# Working through a minibinder for a bacterial ArsR-type protein

The starting design is a helical minibinder of 94 residues with no reliable placement on its target, a bacterial HTH arsR-type domain-containing protein. All structures and outcomes here are computed rather than measured, so read every effect on binding as a prediction.

Target sequence: MTAIELGRRFLETTRGQIVALLRRGARTVEELARSLGLTDNAVRAHLATLERDGIVRQEGVRRGQGAGKPAVLYDVHPGAEPLLSRAYPPVLSAMLEVLVDELPPERADALLREVGRRLARDVGGRAGGDLEARLGAAAAVLNALGGEVDVVPDDGTWRLRGYACPLSATVARRPEVCRAVEALVTEVAGTPVTECCDRATRPRCCFAVTPVS

Starting binder: HPLSEQQDRALRFLFSQALEYLIDLKEENGGEPISKDEIRDLLERAFEDRLDIVDVSDELFDIWADLFEENYPDLTEDNKDDIKDQAVERFINF

The predicted pose of the binder on its target:
Amino acid sequence: MTAIELGRRFLETTRGQIVALLRRGARTVEELARSLGLTDNAVRAHLATLERDGIVRQEGVRRGQGAGKPAVLYDVHPGAEPLLSRAYPPVLSAMLEVLVDELPPERADALLREVGRRLARDVGGRAGGDLEARLGAAAAVLNALGGEVDVVPDDGTWRLRGYACPLSATVARRPEVCRAVEALVTEVAGTPVTECCDRATRPRCCFAVTPVS
Amino acid sequence: HPLSEQQDRALRFLFSQALEYLIDLKEENGGEPISKDEIRDLLERAFEDRLDIVDVSDELFDIWADLFEENYPDLTEDNKDDIKDQAVERFINF
Repeated sequence: MTAIELGRRFLETTRGQIVALLRRGARTVEELARSLGLTDNAVRAHLATLERDGIVRQEGVRRGQGAGKPAVLYDVHPGAEPLLSRAYPPVLSAMLEVLVDELPPERADALLREVGRRLARDVGGRAGGDLEARLGAAAAVLNALGGEVDVVPDDGTWRLRGYACPLSATVARRPEVCRAVEALVTEVAGTPVTECCDRATRPRCCFAVTPVS
Repeated sequence: HPLSEQQDRALRFLFSQALEYLIDLKEENGGEPISKDEIRDLLERAFEDRLDIVDVSDELFDIWADLFEENYPDLTEDNKDDIKDQAVERFINF
């Protein structure tokens, strides 16, 4: 069983079909019932479950022409949007597998480092300040991406230590992806770092500053 | 163990996907038993790309696998939501 298969099975359910329609725009019970070939009561029952689970919400009304009562609009709850997009992790994993498997190691490494540098430019490039401040900025970038990373002292210098890696699922399958994160940190902090991640069941990020002799 | 709205939403969504899979499997296999290890693997697959939202230990996966295994013989669309509520309670009380 894969995450892709679970996502596909959800989209085949009536609740999944309701969610798919609502992702395209807010709709009334009648509109959903018409689209799905269901009764209004069946749609209301599904919406009650989805609303209880926090996946949809009531948001606004649609007025018909004339004196009829407005119909309640439902849409996807904004907090549910991150749960509904499952495509990016498996697509990213497959792309990394092809890249690593089909290219010479040094070329795959160079491309992954370029990915990291591009990400660094997108977030504003090199940070200012002293080394600790620049490493703090790099940690903040990783944390904005979903990491739990701190700047910690390390034998006269500093390192980044992560309780959770922002790419943990991908790192567990393809540790080569750490080259991109290494390059991202290097670019934001303006100093070379070396990856020292622990890749047990739950990968933990580690990036140590290379000492200056 | 406080439960944020985002964590509650994630748990309920992922449990619904797992339980719906088990209902389909039960119908396909004529009600053959499923092992705890198979249920645990299903749960780990469902959560694998959401651990940044819900921090789940191996011990908690075992607790949920026990709950789902216990309820699997009688699992239907009608009682799925009760089992889901119990699973969320296990998270809160862990």

Each variant is made from, and compared with, the best design so far, called the template. Replacements are always in the binder.

## A10V

Q: Ala10 lies in the binder's first helix, with no assignable contacts. Should A10V be expected to bind worse than the template?

A: Yes, predicted binding is worse, and Ala10 stays. Valine is bulkier and less suited to helices, but this variant also lacks a reliable placement, so the cause is uncertain.

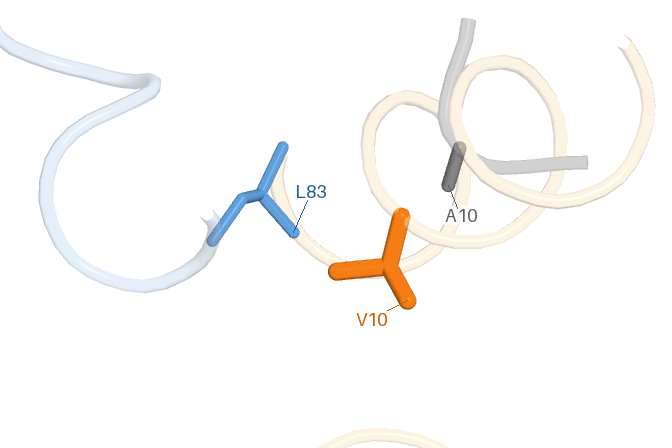
A10V near target Leu83, with the old side chain gray, the new one orange and target residues blue. Only one of the repeated predictions is pictured each time, with dashes for its possible hydrogen bonds; some don't hold up in repeat predictions, and the text doesn't count them.

## V56I

Q: Binder Val56 sits in a loop, its partners unknown. Would V56I disrupt binding?

A: Yes, modelled binding weakens, and Val56 stays. The binder still finds no definite position, so contacts cannot explain the cost of one extra carbon.

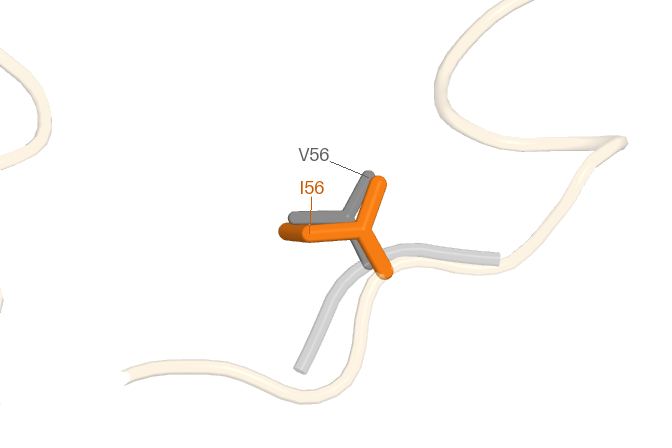
V56I, with the old binder overlaid on the new pose and no target residue close enough to draw.

## E20Y

Q: Binder Glu20, in helix 1, has no established partner. E20Y: keep or toss?

A: Toss; predicted binding worsens. An aromatic ring replaces a negative charge, but the placement remains too uncertain to say why that hurts.

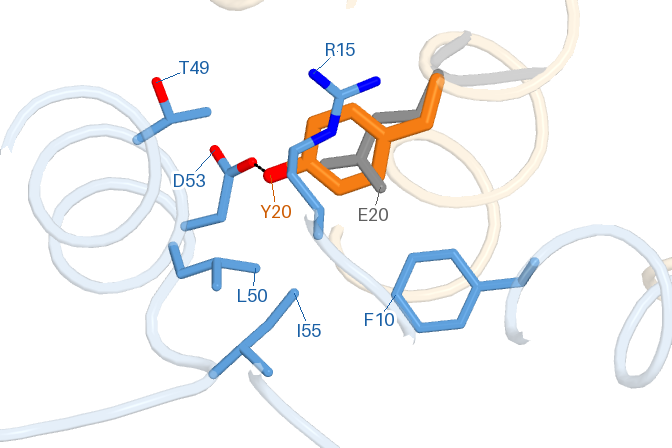
E20Y with target Phe10, Arg15, Thr49, Leu50, Asp53 and Ile55, the old binder overlaid on the new pose.

## R50Y

Q: Binder Arg50 occupies a loop whose contacts are undefined. Should R50Y bind worse than the template?

A: No, it is predicted to bind about the same, so the template stands. Tyr50 does rest against target Leu83 and Arg86 and hydrogen-bonds to the Leu83 backbone, without a clear overall gain.

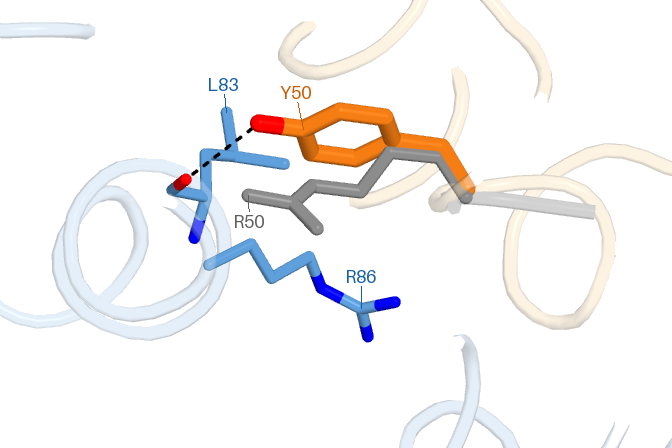
R50Y with target Leu83 and Arg86, the old binder overlaid on the new pose.

## R45K/K80F

Q: Neither Arg45 in binder helix 2 nor Lys80 in helix 4 has known partners. Would R45K/K80F disrupt binding?

A: No, it greatly enhances predicted binding and becomes the template. Lys45 grazes target Met1 and Ala3, while Phe80 lies against target Arg15. Aromatic rings pair well with arginine's flat, charged end, which may help, but neither replacement is tested alone.

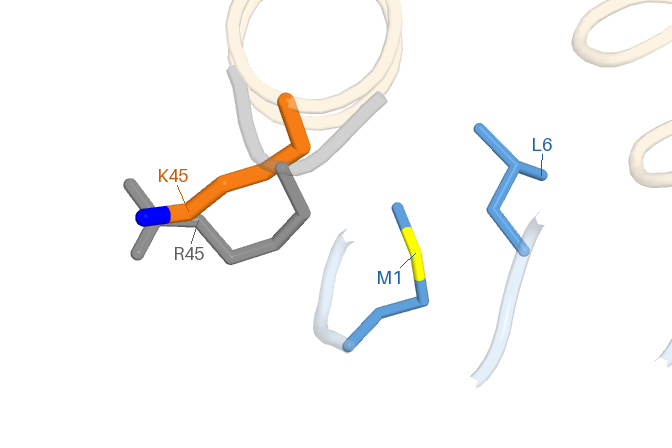
R45K with target Met1 and Leu6.

## R12K/F13H/D85V

Q: In binder helix 1, Arg12 touches target Asp53 near the like-charged Arg52, and Phe13 nestles among target Phe10, Ile55, Leu83 and Leu84. Asp85, in binder helix 4, forms a salt bridge with target Arg52. R12K/F13H/D85V: keep or toss?

A: Toss; computed binding worsens. Lys12 still touches target Asp53, but His13 loses target Leu84 and Val85 has no lasting contact. A polar ring in a hydrophobic patch and a missing salt bridge may both cost, despite a new bridge from binder Glu77 to target Arg15.

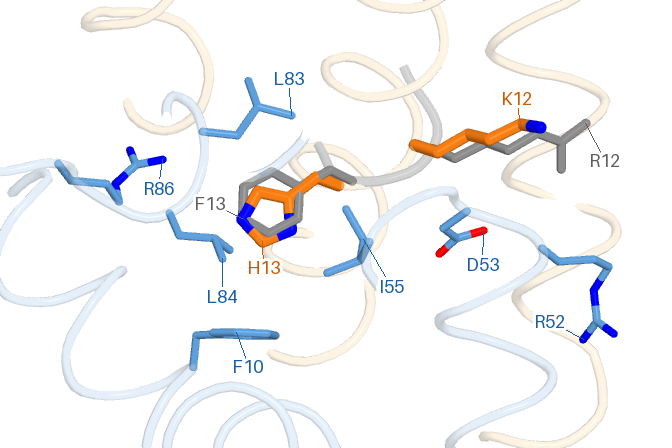
F13H and R12K with target Phe10, Arg52, Asp53, Ile55, Leu83, Leu84 and Arg86.

## T76D/F80I

Q: Binder Thr76, in a loop, has no persistent contact, while Phe80 leans on target Arg15. Should T76D/F80I bind worse than the template?

A: Yes, far worse in the prediction, and it is dropped. The binder loses its defined placement. Removing the aromatic ring could be responsible, though so could the added loop charge.

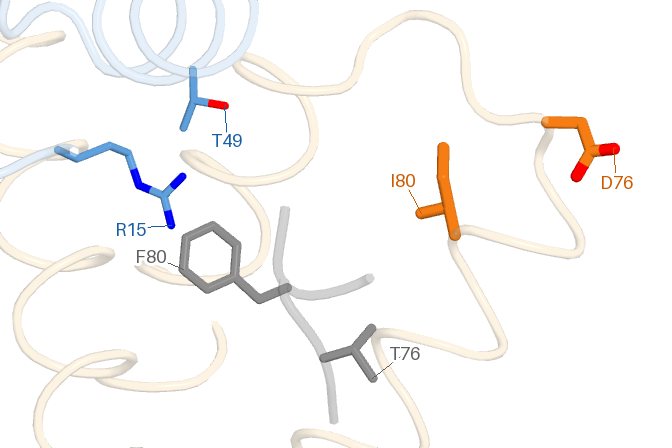
F80I and T76D with target Arg15 and Thr49, the variant overlaid on the template's pose.

## R50Y on the R45K/K80F template

Q: Binder Arg50 now touches target Leu83 and hydrogen-bonds to its backbone, close to the positive target Arg86. Would R50Y disrupt binding here?

A: No, modelled binding improves, and Tyr50 joins the template. It preserves both Leu83 interactions and also packs against Arg86. Binder Asp49 gains a backbone hydrogen bond to target Arg86 and a salt bridge to target Arg173, while binder Asp52 pairs with Arg86.

Relieving charge repulsion probably lets this loop settle. The same replacement is neutral in the starting design, suggesting that the benefit requires an already seated binder.

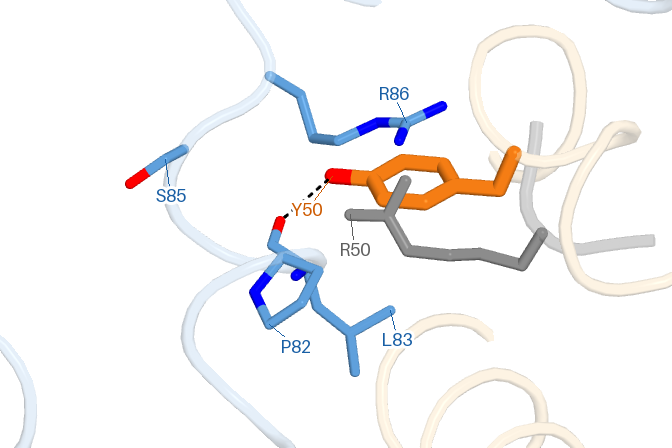
R50Y with target Pro82, Leu83, Ser85 and Arg86.

## A10V/D55I

Q: Binder Ala10 brushes target Leu83, and Asp55, in a binder loop, skims target Tyr163 and Ala164. A10V/D55I: keep or toss?

A: Toss; predicted binding worsens sharply. Val10 presses on target Leu83, and Ile55 on target Glu148 and Ala164. Binder Glu77 gains a salt bridge to target Arg15, but binder Arg9, Glu20 and Asp49 lose their respective interactions with target Ile55, Thr13 and Arg173. Added bulk at either site may unsettle the wider interface.

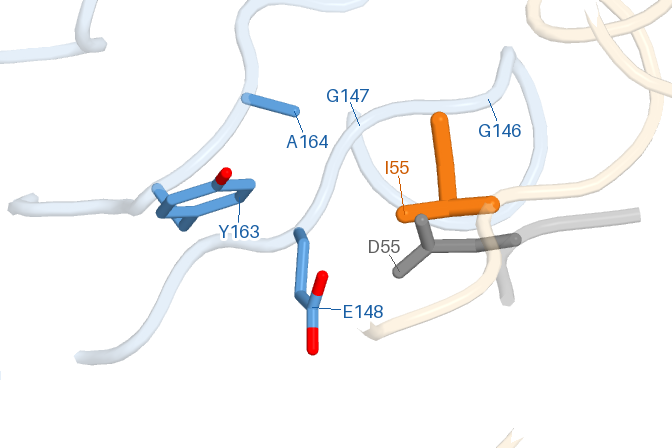
D55I with target Gly146, Gly147, Glu148, Tyr163 and Ala164.

## D55I/S57K/F61Y

Q: Binder Asp55 skims target Tyr163 and Ala164, its loop neighbour Ser57 just reaches target Arg202, and Phe61 in binder helix 3 has no stable contact. Should D55I/S57K/F61Y bind worse than the template?

A: Yes, it is expected to bind far worse and is discarded. Ile55 touches target Glu148, Lys57 salt-bridges to that residue and meets target Tyr163, and Tyr61 remains unengaged. The binder shifts, and its Arg9, Leu42 and Glu48 lose their respective interactions with target Ile55, Leu6 and Arg173. D55I is a suspect, shared by two large setbacks, but is never isolated.

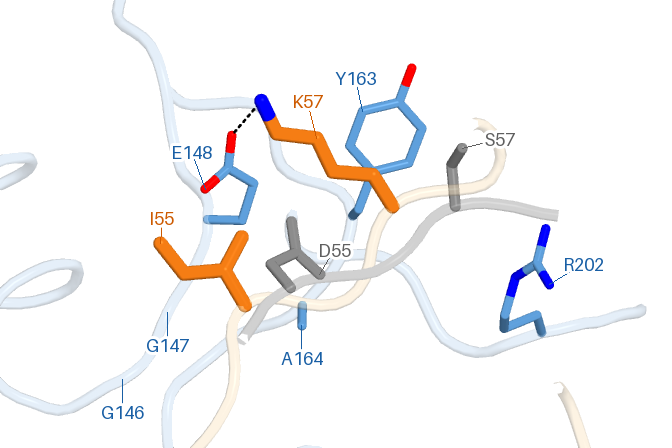
D55I and S57K with target Gly146, Gly147, Glu148, Tyr163, Ala164 and Arg202.

## F13L/F61Y

Q: Binder Phe13 contacts target Phe10, Ile55, Leu83 and Leu84, while binder Phe61 has no regular partner. Would F13L/F61Y disrupt binding?

A: No, modelled binding looks undisturbed, and the template stands. Leu13 reaches the same patch, suggesting that hydrophobic character matters more here than aromaticity. Tyr61 stays out of the interface. Binder Glu20 loses its hydrogen bond to target Thr13, and binder Asp58 its contact with target Thr201, at no evident net cost.

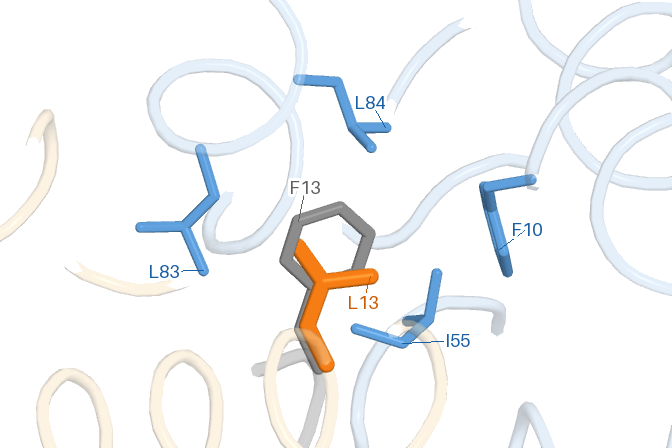
F13L with target Phe10, Ile55, Leu83 and Leu84.

## R12F/D81L

Q: Binder Arg12 rests on target Asp53 near Arg52, and Asp81 in binder helix 4 hydrogen-bonds to target Thr49. R12F/D81L: keep or toss?

A: Toss; predicted binding is much worse. No dependable placement remains. Hydrophobic side chains probably suit this polar stretch of the target poorly, although their separate effects are unknown.

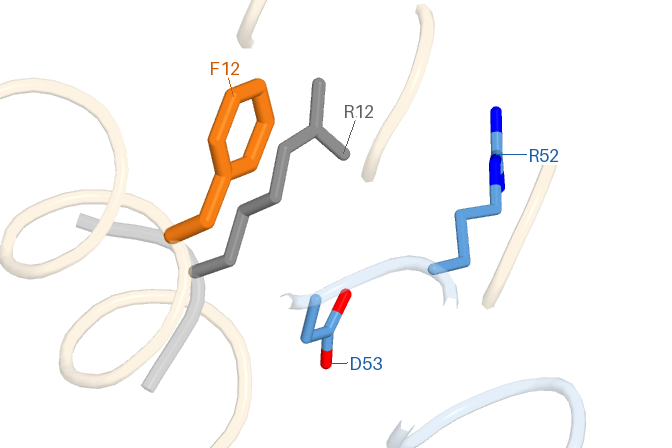
R12F with target Arg52 and Asp53, the variant overlaid on the template's pose.

## D49P

Q: Binder loop residue Asp49 touches target Pro89 and Pro90, salt-bridges to target Arg173 and hydrogen-bonds through its backbone to target Arg86. Should D49P bind worse than the template?

A: No, computed binding is about the same, and Asp49 stays. Pro49 retains the backbone bond and sits against target Ala3 and Pro89. The salt bridge disappears, as does binder Asp58's contact with target Thr201. The bridge may be dispensable, or the new packing may compensate.

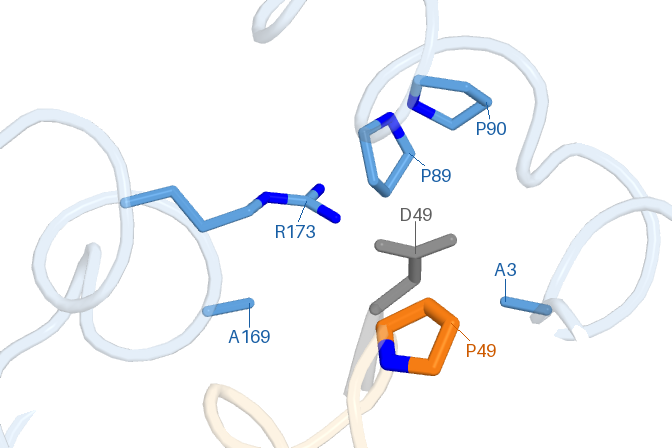
D49P with target Ala3, Pro89, Pro90, Ala169 and Arg173.

## Q17M/D24Q/E59D

Q: In binder helix 1, Gln17 lies against target Phe10 and Asp24 scarcely reaches target Arg9. Glu59, in binder helix 3, has no lasting contact. Would Q17M/D24Q/E59D disrupt binding?

A: No, it enhances predicted binding and becomes the template. Met17 spans target Leu6 and Phe10, Gln24 hydrogen-bonds to target Arg9, and Asp59 remains unengaged. Binder Glu20 loses its hydrogen bond to target Thr13. Methionine's flexible nonpolar chain and glutamine's longer reach are both plausible contributors, but cannot be separated.

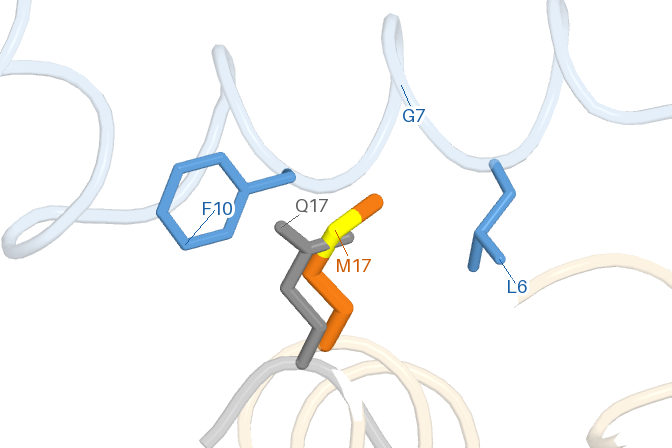
Q17M with target Leu6, Gly7 and Phe10.

## A10S/Q24R/F91W

Q: Binder Ala10 brushes target Leu83, binder Gln24 hydrogen-bonds to target Arg9, and Phe91 in binder helix 4 has no consistent partner. A10S/Q24R/F91W: keep or toss?

A: Toss; modelled binding worsens. Ser10 still brushes Leu83, while neither Arg24 nor Trp91 holds a target contact. Trading a hydrogen bond for a positive charge near target Arg9 is a likely cost, though the other replacements may contribute.

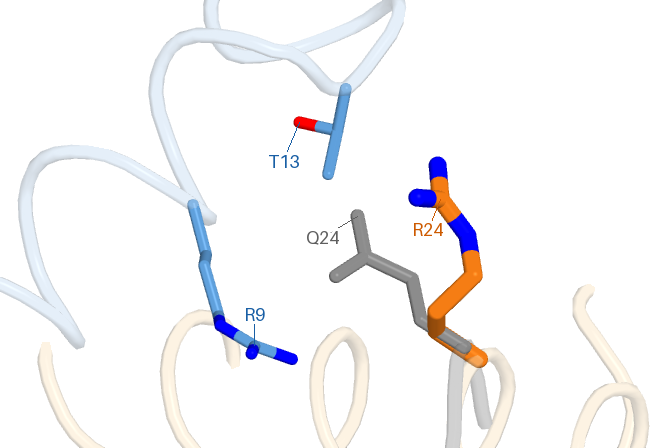
Q24R with target Arg9 and Thr13.

## P2N/F61Y

Q: Neither Pro2, in the binder's opening loop, nor Phe61 in helix 3 steadily touches the target. Should P2N/F61Y bind worse than the template?

A: No, it is predicted to bind about the same, and the template stands. Asn2 and Tyr61 also lack lasting contacts, which probably explains the indifference.

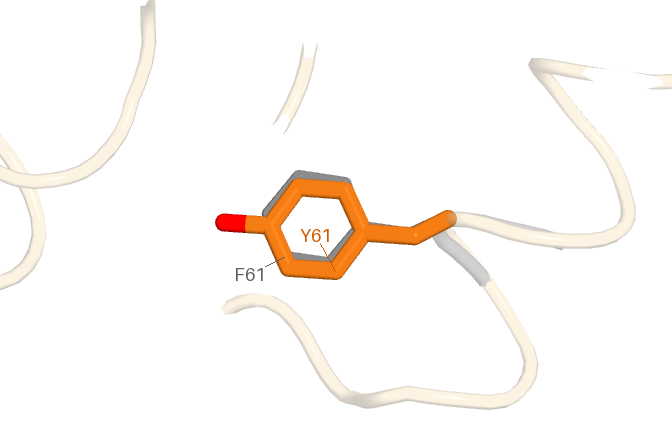
F61Y, with the old binder overlaid on the new pose and no target residue within drawing range.

## The resulting design

The best design carries Q17M/D24Q/R45K/R50Y/E59D/K80F. Its interface is confidently modelled, and it is predicted to bind far better than the start.

Final binder: HPLSEQQDRALRFLFSMALEYLIQLKEENGGEPISKDEIRDLLEKAFEDYLDIVDVSDDLFDIWADLFEENYPDLTEDNFDDIKDQAVERFINF

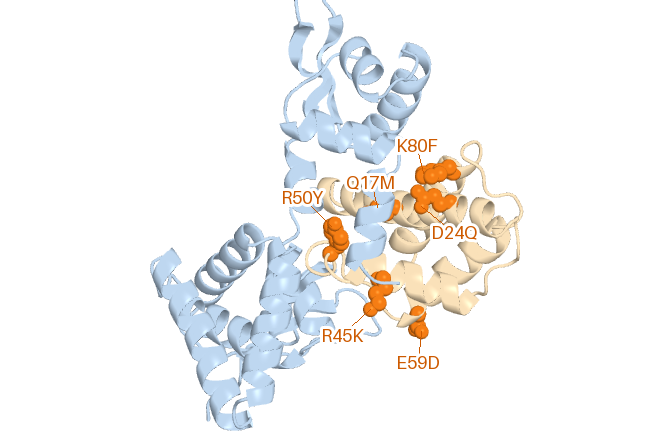
The whole final complex, with the target pale blue, the binder pale orange and side chains that differ from the start as orange spheres.

## What this target wants from a binder

The predictions favor a first helix with a hydrophobic centre. Binder Phe13 covers target Phe10, Ile55, Leu83 and Leu84, with leucine apparently tolerated instead. Binder Met17, Tyr21 and, from helix 2, Leu42 extend the packing around target Leu6.

Around that centre, they favor polar partners. Binder Gln24 and Glu28 engage target Arg9, binder Glu20 and Glu77 pair with target Arg15, and binder Arg12, Ser16 and Lys84 meet target Asp53. Binder Gln6 and Arg9 hydrogen-bond to the target backbone at Gly79 and Gly54, respectively.

Near target Arg86, the favored arrangement is an uncharged binder Tyr50 among acidic neighbours. Binder Asp52 pairs with Arg86 and binder Glu48 with target Arg173, while binder positions 49 and 51 supply backbone hydrogen bonds. Binder Lys45 and Phe80 are worth retaining together for their large predicted gain, although neither is among the final interface's main contacts.

The predictions disfavor binder Val10, as well as Tyr20 and Ile56 in the starting design. More tentatively, because these replacements come in combinations, they argue against a polar ring at binder position 13, a positive charge at 24, isoleucine at 55 or 80, and hydrophobic side chains at 12 and 81.